Engineer: A tryptophan stands out on one strand of the target, a bacterial DUF5619 domain-containing protein. The binder is a nanobody, numbered sequentially rather than by an antibody scheme.

Target sequence: MTACKALTREMLSKPIDVRSPSGTVDFQTARRLAEEKARERLAEPMLLAWYDREAGTYSPKVECCDEHKPGWLVYAESRGGDVTVSVDREAYVFVFRSGP

Starting binder: QVQLVESGGGLVQPGGSLRLSCAASGFTFSSDRIMTLGWFRQAPGQGLEAVAAISLYGGWIYYADSVKGRFTISRDNSKNTLYLQMNSLRAEDTAVYYCAASPTEPLEEPEDYEYWGQGTLVTVSS

Here is the predicted structure of the unmutated complex.
Amino acid sequence: MTACKALTREMLSKPIDVRSPSGTVDFQTARRLAEEKARERLAEPMLLAWYDREAGTYSPKVECCDEHKPGWLVYAESRGGDVTVSVDREAYVFVFRSGP
Amino acid sequence: QVQLVESGGGLVQPGGSLRLSCAASGFTFSSDRIMTLGWFRQAPGQGLEAVAAISLYGGWIYYADSVKGRFTISRDNSKNTLYLQMNSLRAEDTAVYYCAASPTEPLEEPEDYEYWGQGTLVTVSS
């Protein structure tokens, strides 16, 4: 009888923090900033999952039945997502892996 | 409302060529946040097989081993259209071909593509 929890920072594995210049950005700007940061560790970052706190949206839309983490995060980690970027204190979260 | 509509399928002889198109409409990257476009195919009695995919932002292109060197995925941003150029066609390429789109960058997993077209039939036969 485990309910899925809302994302908390403690669920993220070694997140890399990025602050936007204005502190409020749209999704595409946040994605670009996160990708730039991910390129410091990955030659061709591949976006596996993302989360937008204000809009309440995320991808992929997988079943959220993990006892401790949202389904999109579990999915990304199971697919080799080892670079996590948090933009503006989890206003957005992006999970990347190495590209093909 | 996002729509993907494939065209360009038909009957072709082995060794021939076809170019498939997928026209996207009602589709805005900022609103729907689409990151990847892809082509899948399904032969009679088979499951979906990833054929090719292109990231809109990540700069990568994927091809299934069975089509490498023969098929080319491309897009025309001004026409909001995805293409699949299919050369050196073989009988095993006979399938219904589907255009798909994803808000992340999956490679070959059809369940990770959120939007799908209705398909266009390609028959490779003498």
């Amino acid at each position: 009888m485990t309910a899925c929890k809302a994302l908390t920072r403690e669920m993220l594995s070694k997140p890399i923090d990025v602050r936007s210049p204005s502190g409020t950005v749209d999704f595409q700007t946040a994605r670009r900033l996160a990708e730039e940061k991910a390129r410091e560790r990955l030659a061709e970052p591949m976006l596996l999952a993302w989360y937008d706190r204000e809009a309440g949206t995320y991808s992929p839309k997988v079943e959220c039945c993990d006892e401790h983490k949202p389904g999109w995060l579990v999915y990304a980690e199971s697919r080799g997502g080892d670079v996590t970027v948090s933009v503006d204190r989890e206003a957005y979260v992006f999970v990347f892996r190495s590209g093909p | 409302q996002v729509q993907l509509v494939e065209s360009g399928g038909g009957l072709v002889q082995p060794g021939g060529s076809l170019r498939l198109s997928c026209a996207a409409s009602g589709f805005t990257f900022s609103s729907d946040r689409i990151m990847t476009l892809g082509w899948f195919r399904q032969a009679p009695g088979q499951g979906l097989e990833a054929v090719a995919a292109i990231s809109l932002y990540g700069g990568w292109i994927y091809y299934a081993d069975s089509v490498k060197g023969r098929f080319t995925i491309s897009r025309d941003n001004s026409k909001n259209t995805l293409y699949l150029q299919m050369n050196s066609l073989r009988a095993e390429d006979t399938a219904v071909y589907y255009c798909a789109a994803s808000p992340t960058e999956p490679l070959e997993e059809p369940e990770d593509y959120e939007y799908w077209g209705q398909g266009t039939l390609v028959t490779v036969s003498s």

Analyst: All structures and outcomes here are computed, not measured. Each trial is compared with the template, the best design so far.

Engineer: The binder's Thr104, in CDR3, rests against the target's Leu48 and Ser59. Would Thr104Tyr make the binder better?

Analyst: Probably not; it looks worse, so threonine stays. Tyrosine keeps both contacts and reaches target Pro60 and Tyr75, while binder Tyr57 and Gly58 gain hydrogen bonds. The added contacts don't explain the decline.

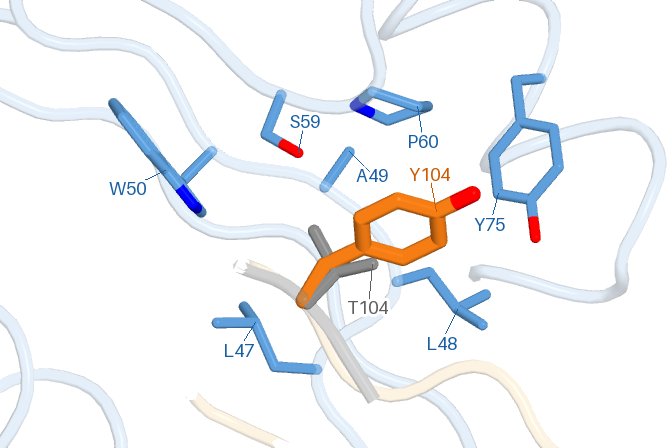
Thr104Tyr near target Leu48, Ser59, Pro60 and Tyr75, with the old side chain gray, the new one orange and target residues blue. Each close-up shows one of several predicted models, with close polar atoms joined by dashes; the text counts only contacts that most of the models share.

Engineer: Binder Glu105 touches target Met46 and Leu47, hydrogen-bonding to the latter's backbone through both backbone and side chain. Is Glu105Met beneficial, detrimental or neutral?

Analyst: Strongly detrimental, by prediction. No reliable binding pose emerges. Methionine has similar length but no carboxylate, so the side-chain hydrogen bond may be what is missing.

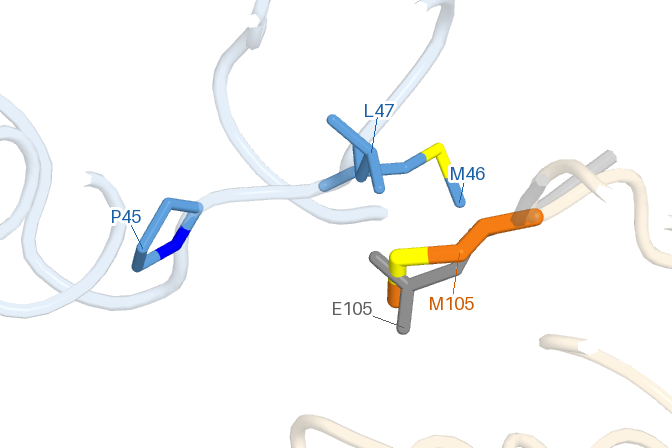
Glu105Met beside target Pro45, Met46 and Leu47.

Engineer: Phe29, in CDR1, makes no lasting target contact. Would you expect Phe29Tyr to loosen the binder's hold?

Analyst: No, the predicted hold is about the same, and the template stands. Tyrosine also finds no steady partner, which probably makes its hydroxyl irrelevant.

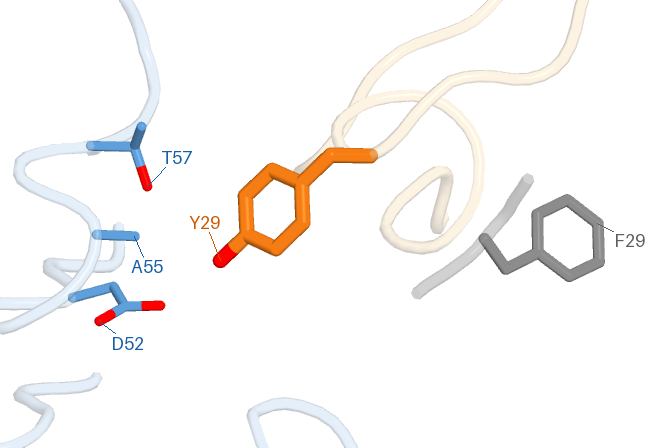
Phe29Tyr, with the old binder overlaid on the new pose, and target Asp52, Ala55 and Thr57.

Engineer: Back at binder Glu105, bonded to target Leu47, would Glu105Tyr be an improvement?

Analyst: Probably not; it looks far worse, and the binder cannot be placed with confidence. A bulky ring is likely a poor substitute for a carboxylate against the target's backbone.

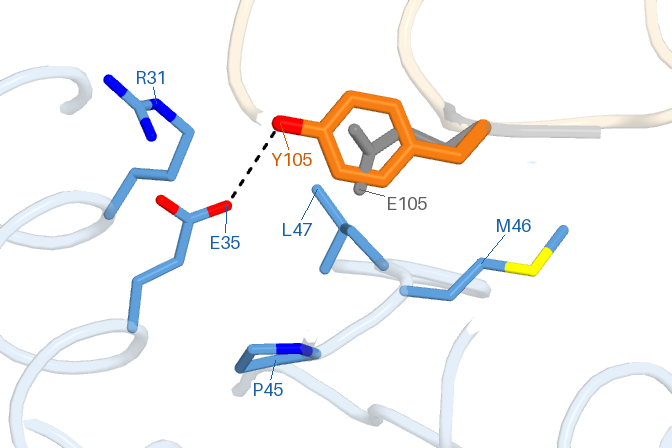
Glu105Tyr with target Arg31, Glu35, Met46 and Leu47.

Engineer: Glu105Gly removes that side chain from beside target Met46 and Leu47. Which label fits?

Analyst: Detrimental, by a large predicted margin, with no trustworthy pose. Glycine cannot crowd anything, so bulk alone seems unlikely to explain this position's sensitivity.

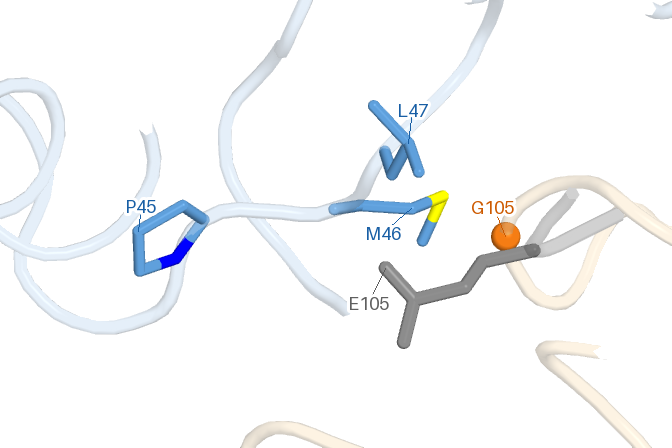
Glu105Gly beside target Pro45, Met46 and Leu47.

Engineer: Would Glu105Phe, at the same contact with target Met46 and Leu47, loosen the hold?

Analyst: Yes, the predicted hold loosens sharply and the placement is uncertain. All four replacements remove the carboxylate, suggesting that its hydrogen bond helps secure CDR3 along the target strand. Glutamate stays.

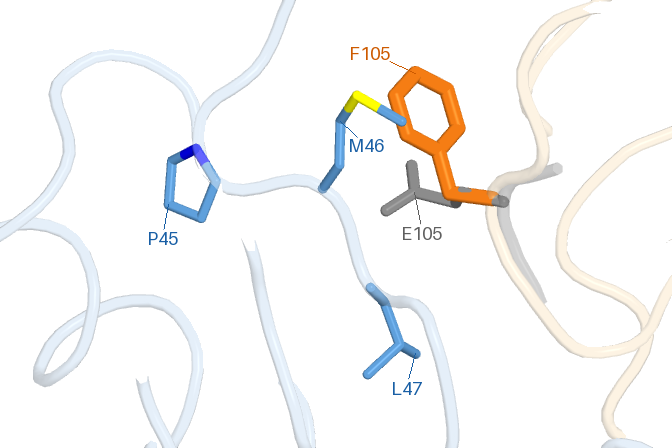
Glu105Phe beside target Pro45, Met46 and Leu47.

Engineer: Leu107, in CDR3, lies against target Met46 and Pro100. Would Leu107Gly make the binder better?

Analyst: Probably not; it looks far worse and is dropped. There is no dependable pose to inspect, but glycine may both remove nonpolar packing and make the loop too flexible.

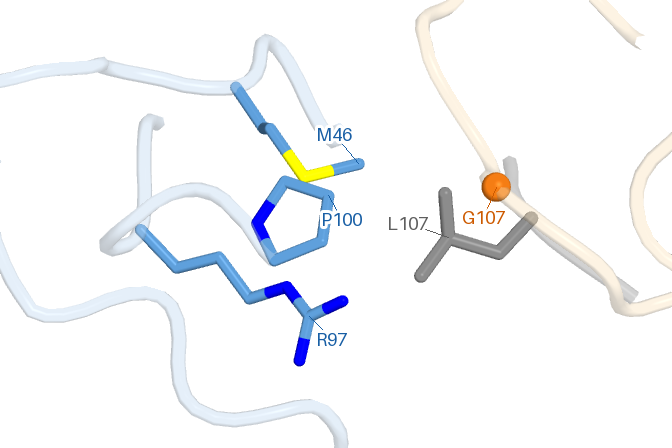
Leu107Gly with target Met46, Arg97 and Pro100.

Engineer: Arg33, in CDR1, lies on target Phe27 and Trp50, forms a salt bridge with Asp52 and hydrogen-bonds to Thr57. How would you label Arg33Gly?

Analyst: Severely detrimental in the prediction, with no convincing pose, so arginine stays. It probably suits this spot by offering both a long surface for the aromatic rings and a charge for the aspartate. Glycine supplies neither.

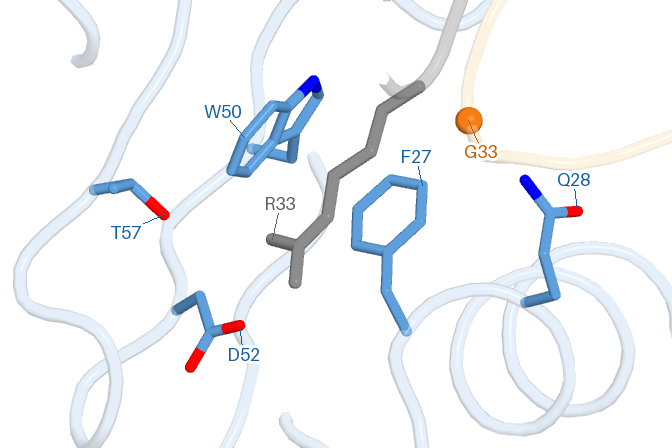
Arg33Gly with target Phe27, Trp50, Asp52 and Thr57.

Engineer: Asp112, in CDR3, touches and hydrogen-bonds to target Tyr75 and forms a salt bridge with Arg79. Would you expect Asp112Tyr to loosen the hold?

Analyst: No, the predicted hold tightens greatly, and this becomes the template. Tyrosine gives up those polar bonds and settles against target Leu48 and Tyr75. Binder Trp60 gains packing and a hydrogen bond with target Glu44, and binder Pro106 takes over from Leu107 against target Met46. Covering nonpolar surface may help, as may these wider adjustments.

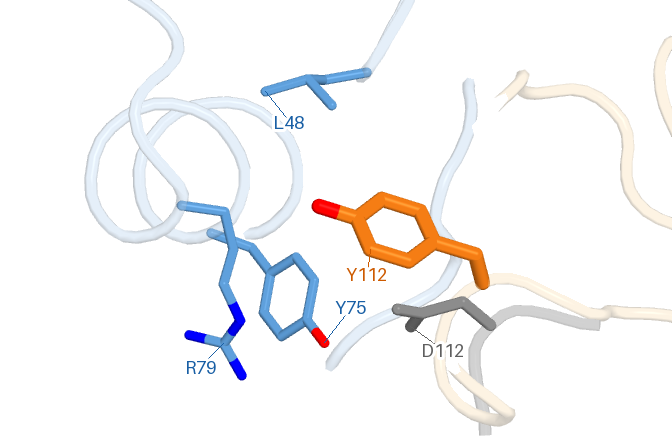
Asp112Tyr with target Leu48, Tyr75 and Arg79.

Engineer: In this template, CDR3's Glu114 forms a salt bridge with target Lys61. Would Glu114Asp improve things?

Analyst: Probably not; it looks worse and is not kept. Aspartate still touches the lysine but loses the salt bridge, presumably through shorter reach. New contacts from binder Met35 to target Leu47 and binder Glu111 to target Tyr75 apparently don't compensate.

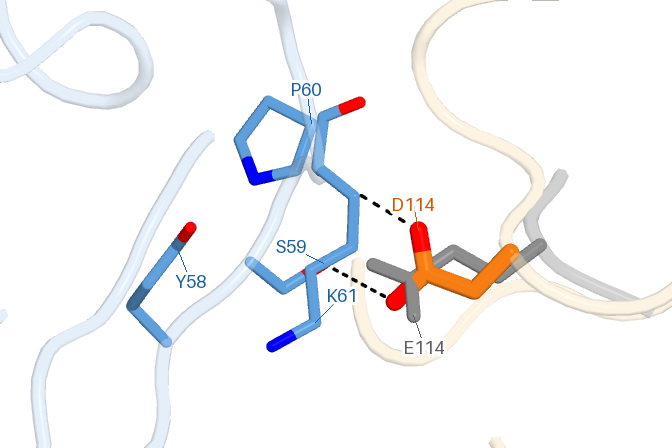
Glu114Asp near target Ser59, Pro60 and Lys61.

Engineer: Gly58, in CDR2, has no consistent target partner. Is Gly58Arg beneficial, detrimental or neutral?

Analyst: Beneficial, by prediction, and it joins Tyr112 in the template. Arginine forms salt bridges with target Glu35 and Glu44 and a hydrogen bond to the Pro45 backbone. These likely outweigh the nearby positive charge of target Arg39 and the loss of binder Trp60's hydrogen bond. Binder Met35 and Glu111 also pick up target Leu47 and Tyr75, respectively.

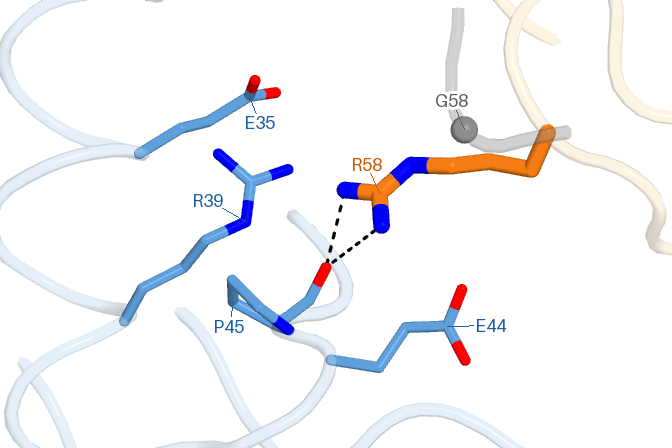
Gly58Arg among target Glu35, Arg39, Glu44 and Pro45.

Engineer: Pro103, in CDR3, contacts target Trp50 and Ser59, and its backbone hydrogen-bonds to that tryptophan. Would Pro103Tyr loosen the hold?

Analyst: No, the modelled hold is essentially unchanged, so proline stays. Tyrosine preserves those interactions, and binder Thr104 gains contact with target Ser59. A bond made through the backbone can plausibly survive a change of side chain.

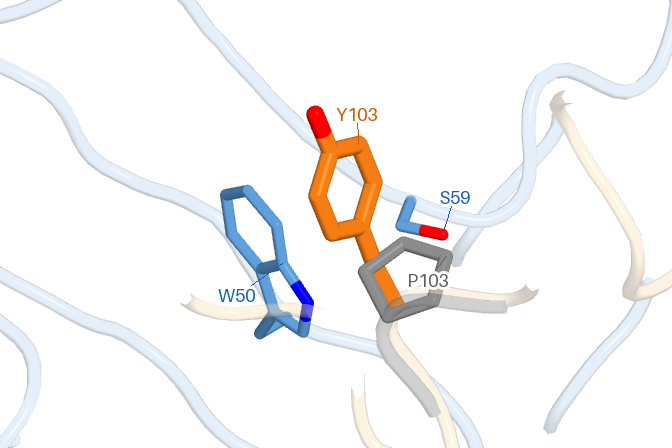
Pro103Tyr beside target Trp50 and Ser59.

Engineer: Glu111, in CDR3, leans on target Tyr75. Would Glu111Met make the binder better?

Analyst: Probably not; it looks unchanged and is not adopted. Methionine keeps that contact and adds target Val62, suggesting that neither the charge nor a little extra packing matters much here.

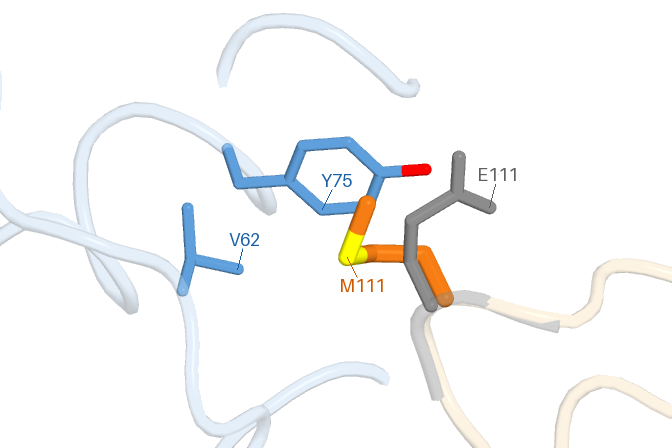
Glu111Met with target Val62 and Tyr75.

Engineer: Binder Glu114 still touches target Lys61 and pairs with its charge. With Arg58 now in the template, how would you label Glu114Asp?

Analyst: Neutral in this prediction, so glutamate remains. Aspartate again loses the salt bridge while touching the lysine, but now hydrogen-bonds to target Ser59 and the Lys61 backbone. Those bonds may offset a loss that was costly in the earlier template.

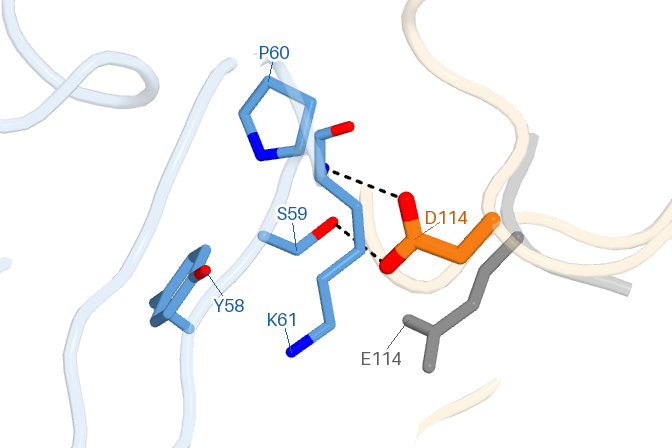
Glu114Asp with target Tyr58, Ser59, Pro60 and Lys61.

Engineer: Pro106, in CDR3, sits against target Met46 and Leu48. Would Pro106Ser weaken the hold?

Analyst: No, the expected hold is about the same, and the template stands. Serine only grazes target Met46, Leu47 and Leu48, while binder Met35 gains contact with target Phe27. The proline's packing appears dispensable.

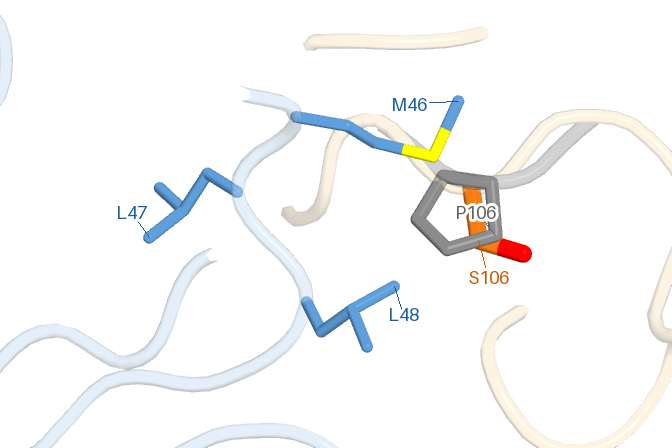
Pro106Ser beside target Met46, Leu47 and Leu48.

Engineer: Binder Arg58 pairs with target Glu35 and Glu44 and bonds to the Pro45 backbone. Would Arg58Lys be better?

Analyst: Probably not; it looks unchanged, so arginine stays. Lysine, still near target Arg39, keeps the Glu35 bridge and the backbone bond but loses the Glu44 bridge. A long, positively charged side chain seems sufficient.

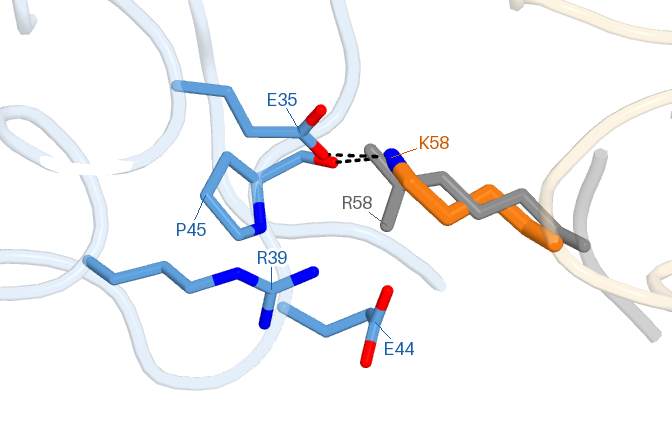
Arg58Lys among target Glu35, Arg39, Glu44 and Pro45.

Engineer: Binder Tyr112 now rests on target Leu48, Pro60 and Tyr75. Is Tyr112Asp, restoring the original residue, beneficial, detrimental or neutral?

Analyst: Neutral, as computed, and tyrosine is retained. Aspartate touches and hydrogen-bonds to target Tyr75, while binder Met35 gains target Phe27 and binder Thr104 gains target Ser59. The contacts don't clearly explain why undoing a large gain costs so little. Perhaps binder Arg58 makes the interface less dependent on the tyrosine.

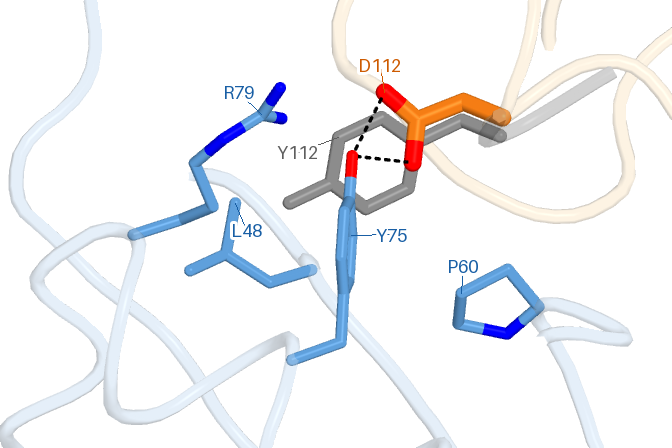
Tyr112Asp with target Leu48, Pro60, Tyr75 and Arg79.

Engineer: Which design is best overall?

Analyst: The one carrying Asp112Tyr and Gly58Arg. It is predicted to be far better than the start, with a confidently modelled interface.

Final binder: QVQLVESGGGLVQPGGSLRLSCAASGFTFSSDRIMTLGWFRQAPGQGLEAVAAISLYRGWIYYADSVKGRFTISRDNSKNTLYLQMNSLRAEDTAVYYCAASPTEPLEEPEYYEYWGQGTLVTVSS

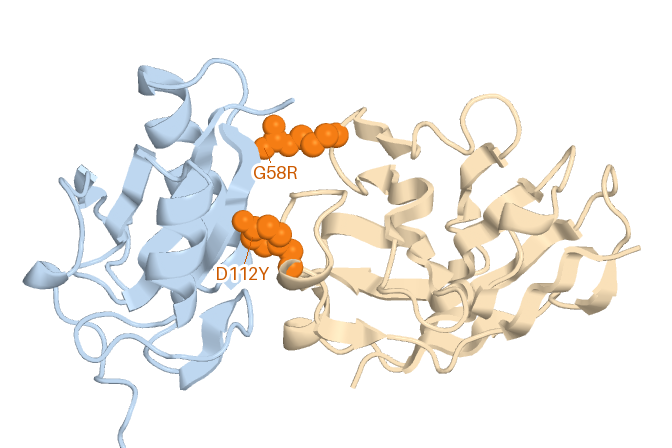
The final complex, with the target pale blue, the binder pale orange and the Gly58Arg and Asp112Tyr side chains as orange spheres.

Engineer: What does this target want from a binder?

Analyst: The predictions favor keeping three binder residues: Glu105 bonded to the target's Leu47 backbone, Arg33 spanning target Phe27, Trp50 and Asp52, and Leu107, which may support the loop. The last two are compared only with glycine. They also favor arginine or lysine at binder position 58, facing target Glu35. Tyrosine at 112, against target Leu48 and Tyr75, helps greatly before that positive charge is present, though aspartate does about as well afterward.

Binder positions 29, 103, 106 and 111 tolerate the replacements tried, and glutamate is the safer choice at 114. The predictions argue against tyrosine at 104, glycine at 33 or 107, and trading the carboxylate at 105 for methionine, glycine or an aromatic ring.